# Tuning a minibinder against a CMP/dCMP-type deaminase domain-containing protein

Target sequence: MPNQKFMRMAVKKALAGMKKGGGPFGACIVNEEGRVVACEGNSVVKGHSPVRHAEINAIEKACRKRKNHLLKNCTIYSTTEPCPMCFGAIHWAGIGKIVYGTEIKDAKKAGLRELCISAERMKRMGKSRVKIMGGFLKEEAKTIFEEWRRLKGRVNY

Starting binder, 64 residues: SRAEAIEAADDALNYYENALWMLDYAVFEGPKQPSNAITVADTRERVSREYDGLERAVRALLAQ

The predicted pose of the binder on its target:
């Protein structure tokens, strides 16, 4: 079952990362036994890499810890709906479940350049077996974008 | 065609699996109002029966 504590961990990771020049995103990967395998923020600007979304960083760290390219039976908690790139990474990693807070449109309203294709549309068109639950602790996840708007020197990417 | 029917049914099973997971969470979390708890549980049972019926139909098609 989805657990609120893991979304809150992802939110905390996003908020902490923004203090260090990261973007307003966080992601946690949890195994089927309820243990956190990785919890990461975004490092696009700081890492000089357009692909270093929180989900990508979390997937890579989790795979290294497990010494496996597959994260079967894991759940990824993302503070914001995965973009098409991250959905693809989640699918290829064999992650079974996505739990997300805010939507792609919320990130767009906060000034981020989004590729506006929903995770549900990616699942449907790609016939992905991944299960998706959106809106999970959405109001708590929205606080990330409230802090982002207040941040002087933020780089919208 | 038989292949198209199997593919469409498998797509529906994929949707039902996701819906059942979301309904399982709604039952687990429990609504704040007791009347909503009964409705969610009844919906979950109905969707589960629909899933089971569709899965049996797919298996029958594959046996042909």
């Amino acid at each position: 079952m989805p657990n609120q504590k893991f979304m809150r961990m992802a939110v905390k990771k996003a908020l902490a990362g923004m203090k260090k020049g990261g973007g307003p995103f966080g992601a946690c990967i949890v195994n089927e036994e309820g243990r956190v395998v990785a919890c990461e923020g975004n490092s696009v600007v700081k890492g000089h890499s357009p692909v270093r979304h929180a989900e990508i960083n979390a997937i890579e760290k989790a795979c290294r810890k497990r010494k496996n390219h597959l994260l079967k039976n894991c759940t990824i908690y993302s503070t914001t709906e995965p973009c098409p790139m991250c959905f693809g990474a989640i699918h290829w990693a064999g992650i079974g479940k996505i739990v997300y807070g805010t939507e792609i449109k919320d990130a767009k309203k906060a000034g981020l350049r989004e590729l506006c294709i929903s995770a549900e549309r990616m699942k449907r068109m790609g016939k992905s077996r991944v299960k998706i639950m959106g809106g999970f602790l959405k109001e708590e996840a929205k606080t990330i974008f409230e802090e982002w708007r207040r941040l002087k020197g933020r780089v919208n990417y | 065609s038989r292949a198209e029917a199997i593919e469409a049914a498998d797509d529906a099973l994929n949707y039902y699996e996701n819906a059942l997971w979301m309904l399982d969470y709604a039952v687990f979390e429990g609504p704040k109002q007791p009347s909503n708890a009964i409705t969610v549980a009844d919906t979950r049972e109905r969707v589960s029966r629909e899933y089971d019926g569709l899965e049996r139909a797919v298996r029958a098609l594959l046996a042909q």

The site combines a basic stretch of the target (K123, R124, K127, R129, K131) with a largely nonpolar patch (M1, P2, V99, I132, M133, F136). The starting binder lays its first helix across both, with E7, D10, D11 and E17 forming salt bridges and W21 and Y25 covering the patch.

All structures and binding effects here are computed, not measured. Each design applies swaps to the binder that is best so far, called the incumbent, and is compared with it.

## Design 1

What does Y25K, in the first helix, do?

Prediction: Binding is greatly reduced. Y25 rests against target M1, P2, M133 and F136, whereas the lysine variant cannot be placed reliably. A charged, flexible chain is probably a poor substitute for a ring on this nonpolar surface.

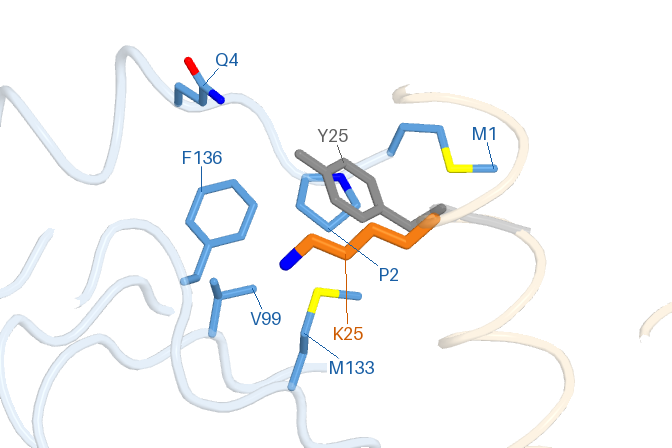
Y25K overlaid on the earlier pose near target M1, P2, M133 and F136, with the old side chain gray, the new one orange and target residues blue. Only one of the repeated predictions is pictured each time, with dashes for its possible hydrogen bonds; the text counts only contacts that most of the models share.

## Design 2

How does D11E, in the same helix, fare?

Prediction: Binding is essentially unchanged. D11 forms a salt bridge with target K127, while the longer glutamate finds no lasting partner, so this bridge seems dispensable. The starting binder remains the incumbent.

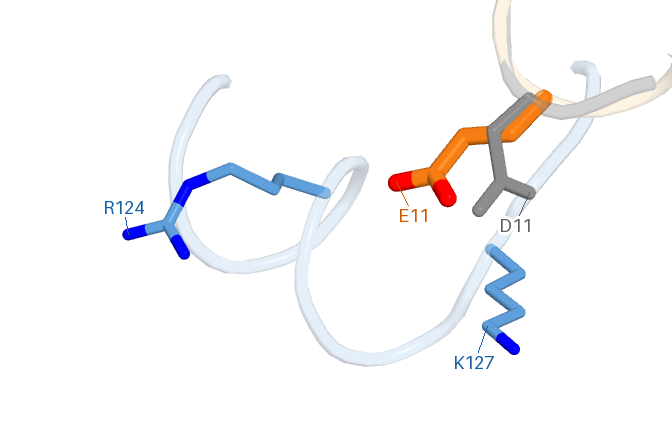
D11E with target R124 and K127.

## Design 3

What follows from E17K and F28L, both in the first helix?

Prediction: The pair is expected to reduce affinity sharply. E17 pairs with target R129 and F28 touches target M1, but the variant has no dependable pose. Charge reversal beside R129 is a plausible cause, though the swaps cannot be separated.

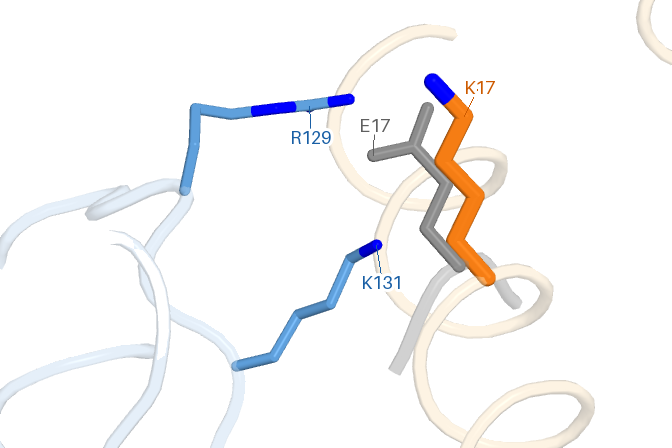
E17K overlaid on the earlier pose, with target R129 and K131.

## Design 4

What about M22E, in the first helix?

Prediction: Binding is greatly improved, and this becomes the incumbent. Both side chains only graze target I132 and M133, so local contacts do not explain the gain. Elsewhere, F28 leaves target M1 and the binder's loop engages: Q33 meets target Q4, N36 hydrogen-bonds to the L137 backbone, and I38 settles against M133.

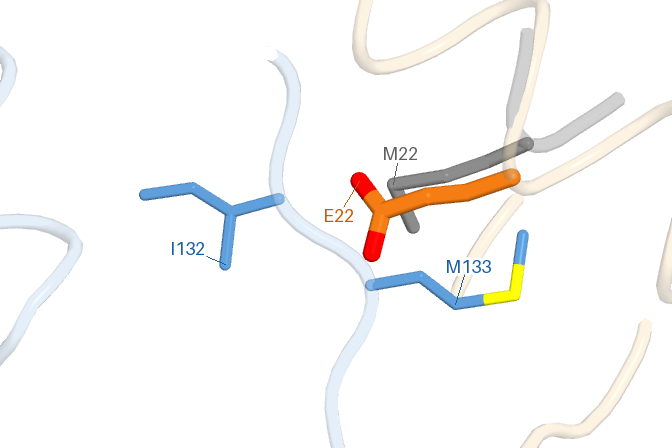
M22E with target I132 and M133.

## Design 5

How do A37S in the loop and E50D in the second helix fare?

Prediction: This design is predicted to bind much worse. A37 lies against target G135 and K138, with a backbone hydrogen bond to G135, and E50 forms a salt bridge with target R124. Neither replacement keeps steady contact. Added polarity in the loop or the acid's shorter reach could be responsible.

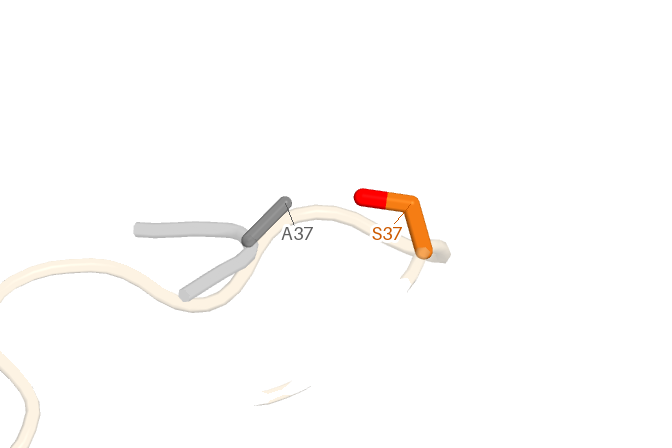
A37S, with the old binder overlaid on the new pose and no target residue close enough to draw.

## Design 6

What does E17R do in the first helix?

Prediction: It is predicted to diminish binding severely, and no reliable pose emerges. In the incumbent, E17 only brushes target K131, so a lost salt bridge is an unlikely explanation. Repulsion from target K131 and R129 would fit both this result and design 3.

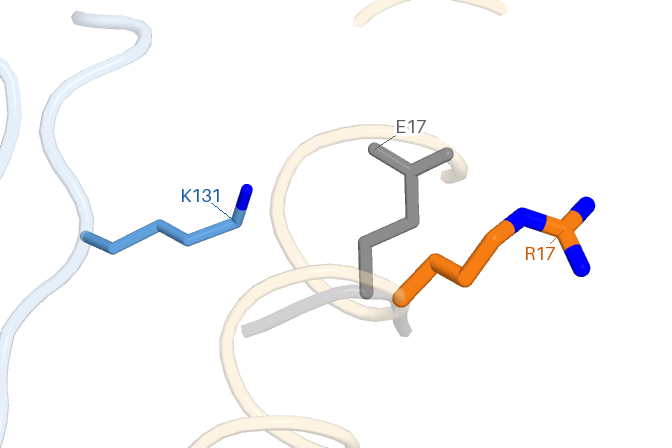
E17R overlaid on the earlier pose, with target K131.

## Design 7

What happens with K32P, at the end of the first helix?

Prediction: Binding is greatly reduced. K32 has no steady target partner, yet the variant cannot be docked with confidence. Proline restricts the backbone and lacks an amide hydrogen, so it may distort the entry into the loop.

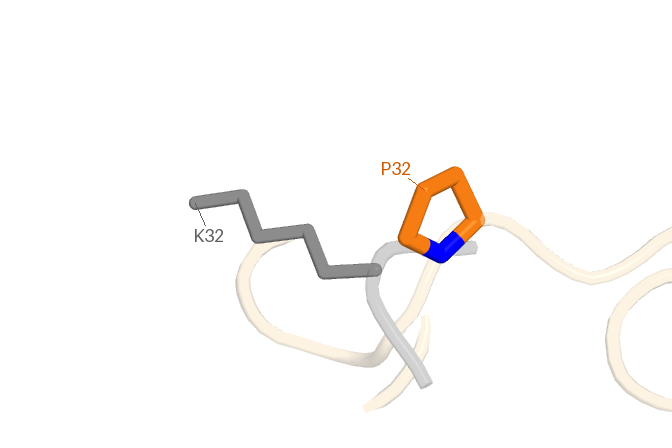
K32P overlaid on the earlier pose, with no target residue close enough to draw.

## Design 8

How do Q33F in the loop and E50N in the second helix compare with the incumbent?

Prediction: They are expected to reduce affinity substantially. Q33's contact with target Q4 and E50's bridge to R124 both vanish, and binder N36 and I38 lose their holds on L137 and M133. Either the bulky ring or the missing charge might be at fault.

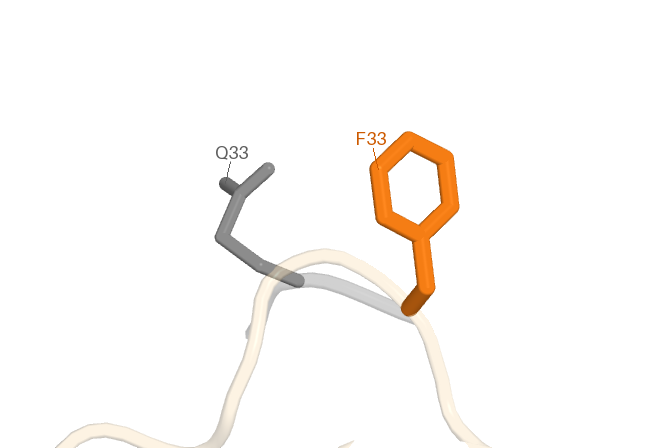
Q33F, with the old binder overlaid on the new pose and no target residue close enough to draw.

## Design 9

What comes of the loop swaps Q33H and I38L?

Prediction: Binding is much reduced. Q33 touches target Q4 and I38 lies along target M133 through F136, but neither replacement stays in contact. Leucine is as nonpolar as isoleucine, so shape may matter, although the histidine could equally be the cause.

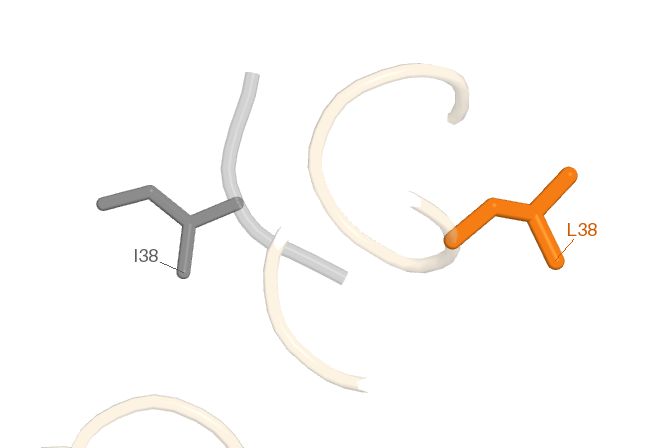
I38L, with the old binder overlaid on the new pose and no target residue close enough to draw.

## Design 10

What does the loop swap N36S do?

Prediction: Binding stays about the same. N36 hydrogen-bonds to the backbone of target L137, while the smaller serine merely skims Q4, suggesting that the bond is not essential. Design 4 remains the incumbent.

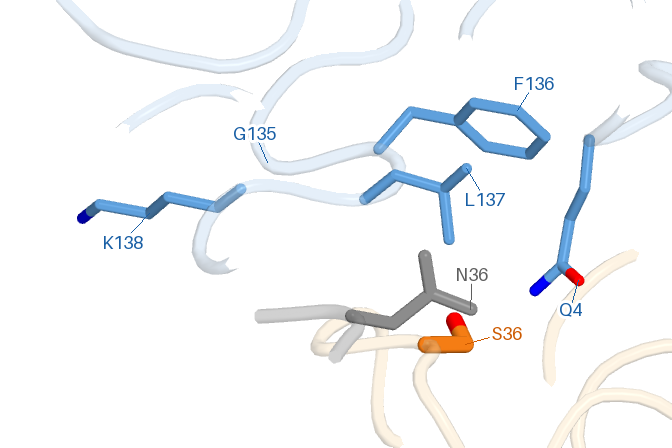
N36S with target Q4, F136 and L137.

## Design 11

What if N36S comes with D24E in the first helix?

Prediction: Together they are predicted to boost binding, giving a new incumbent that also keeps M22E. E24 touches target M1 as D24 does. S36 now rests on target F136 and bonds to L137 backbone to backbone. Binder W21 reaches M1, and Q33 adds contact with N3 and a hydrogen bond to the P2 backbone. Since N36S alone is neutral, D24E appears to make the difference, at least alongside serine.

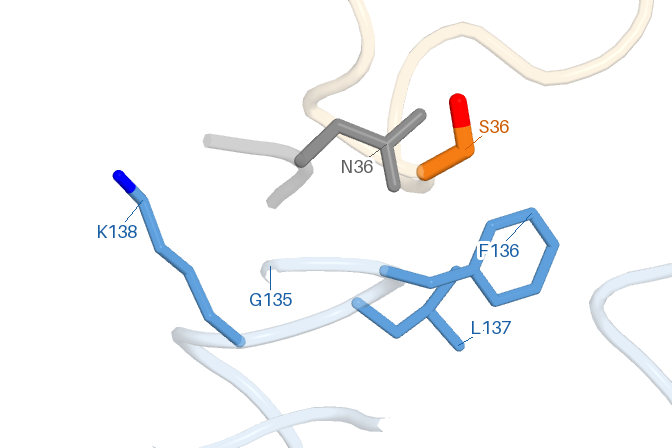
N36S with target G135, F136, L137 and K138.

## Design 12

How do K32P and Q33D, where the first helix meets the loop, fare?

Prediction: The design is predicted to bind worse. Position 32 still has no target partner. Q33 hydrogen-bonds to the backbone of target P2 and Q4, whereas D33 keeps a bond to Q4 but sits near the like-charged target E140. Binder S36 also loses F136 and L137. Both repulsion and backbone strain are possible causes.

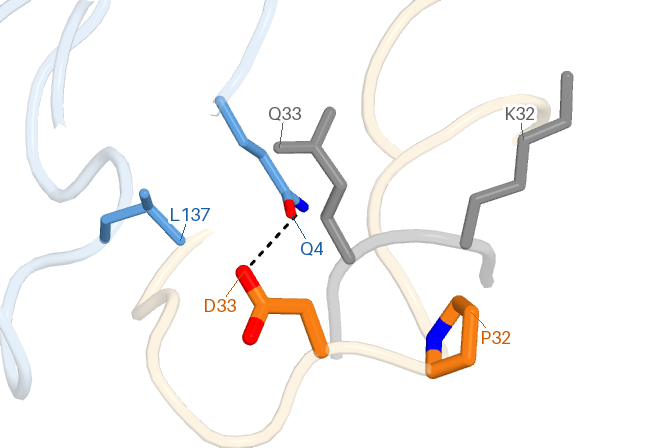
Q33D and K32P near target Q4 and L137, with the old binder overlaid on the new pose.

## Design 13

What does K32P alone do to this incumbent?

Prediction: Binding is reduced. Neither lysine nor proline contacts the target steadily, but neighboring Q33 loses target P2 and N3, and W21 loses M1. This supports an indirect effect through the backbone.

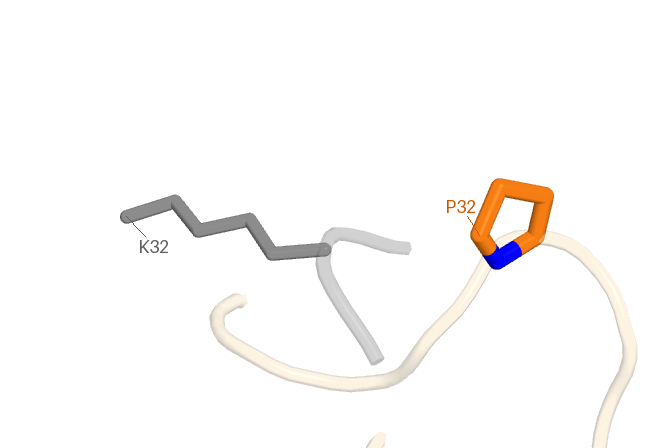
K32P, with the old binder overlaid on the new pose and no target residue close enough to draw.

## Design 14

What if Y15F, in the first helix, accompanies K32P?

Prediction: The pair is predicted to diminish binding markedly. Y15 lies against target K123 and R124, and F15 keeps both and adds E120. Binder D11 switches its bridge from K127 to R124. The drop exceeds that of K32P alone, hinting that tyrosine's hydroxyl suits these charged surroundings.

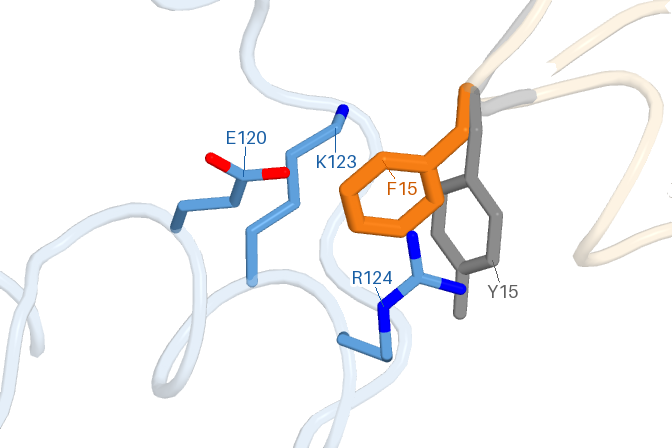
Y15F with target E120, K123 and R124.

## Design 15

How do E22R in the first helix and E50D in the second fare?

Prediction: They are expected to reduce affinity. R22 trades E22's contact with target M133 for a hydrogen bond to the I132 backbone. D50 hardly reaches target R124, which E50 bridges, and binder Q33 loses its backbone bonds to P2 and Q4. Neither swap can be singled out.

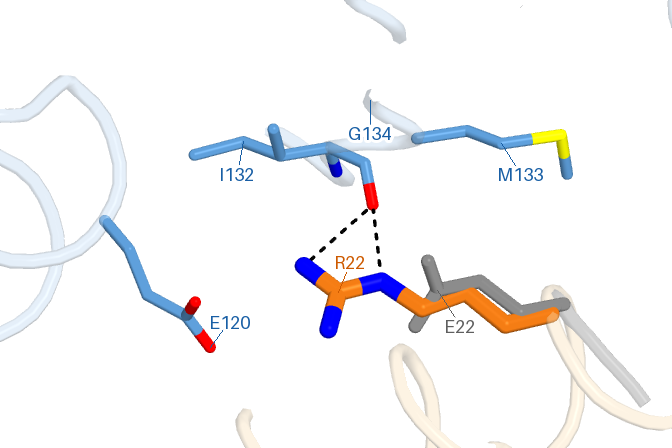
E22R with target E120, I132, M133 and G134.

## Design 16

What results from Y15E in the first helix and S35Y in the loop?

Prediction: Binding is reduced. E15 turns the ring's contacts with target K123 and R124 into salt bridges, but lies near the acidic E120. S35 lightly touches target Q4, R8, L137 and E140, while Y35 has no steady partner. The new bridges apparently do not offset the other changes.

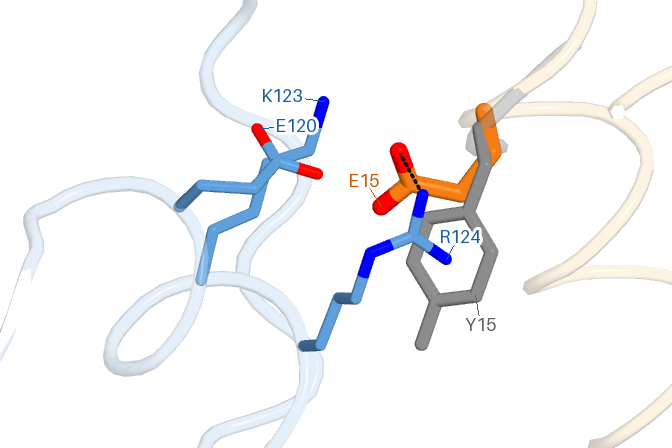
Y15E with target E120, K123 and R124.

## Design 17

What does the loop swap I38F do?

Prediction: The variant is predicted to bind far worse. I38 nestles against target M133 and F136, whereas F38 touches M133 and G134. Binder E22 also loses M133, W21 loses M1, and Q33 loses its bond to P2. With design 9, this suggests that isoleucine's shape matters beyond its nonpolar character.

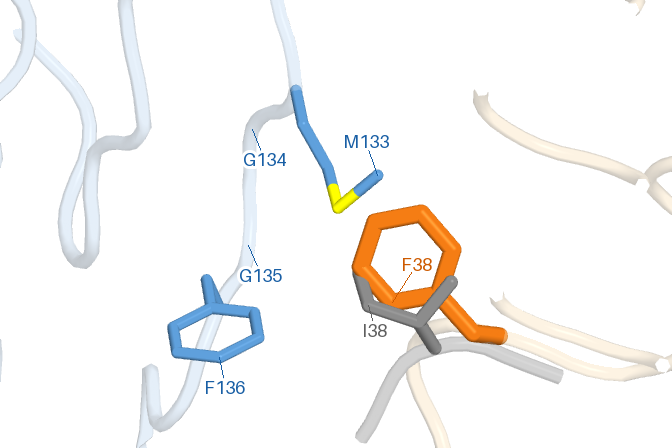
I38F with target M133, G134, G135 and F136.

## What this target wants

Design 11, carrying M22E, D24E and N36S, is the best overall. It has a confidently modelled interface and is predicted to bind far better than the start.

Final sequence: SRAEAIEAADDALNYYENALWELEYAVFEGPKQPSSAITVADTRERVSREYDGLERAVRALLAQ

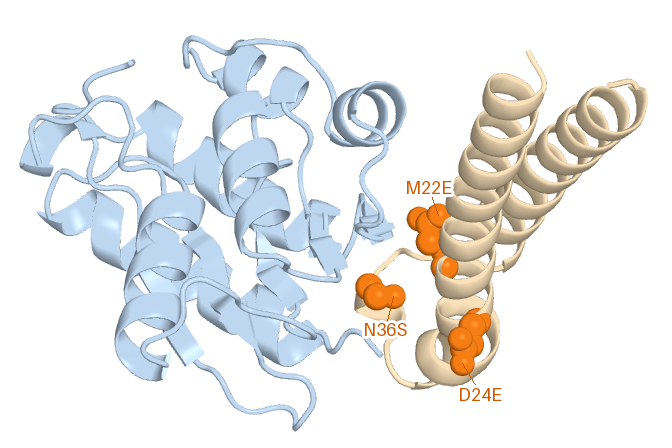
The final complex, with the target pale blue, the binder pale orange and the side chains changed from the start as orange spheres.

The predictions favor aromatic side chains on the target's nonpolar patch, supplied by binder W21 and Y25, with I38 against target M133 and F136. The basic stretch is met by binder acids: E7 and D11 at target K127, D10 and E17 at R129, and E50 at R124. Binder N14 and N18 hydrogen-bond to the target backbone, and Y15 covers K123 and R124. The substitutions tested support Y25, E17 and I38 most directly, while position 11 accepts either acid.

They also favor glutamate at binder positions 22 and 24, with a loop that brings Q33 to the target's N-terminus and S36 to F136 and L137. They disfavor lysine at 25, positive charge at 17, proline at 32 and phenylalanine at 38. Replacing Y15, Q33 or E50 also accompanies weaker predicted binding, though only in combination with other swaps.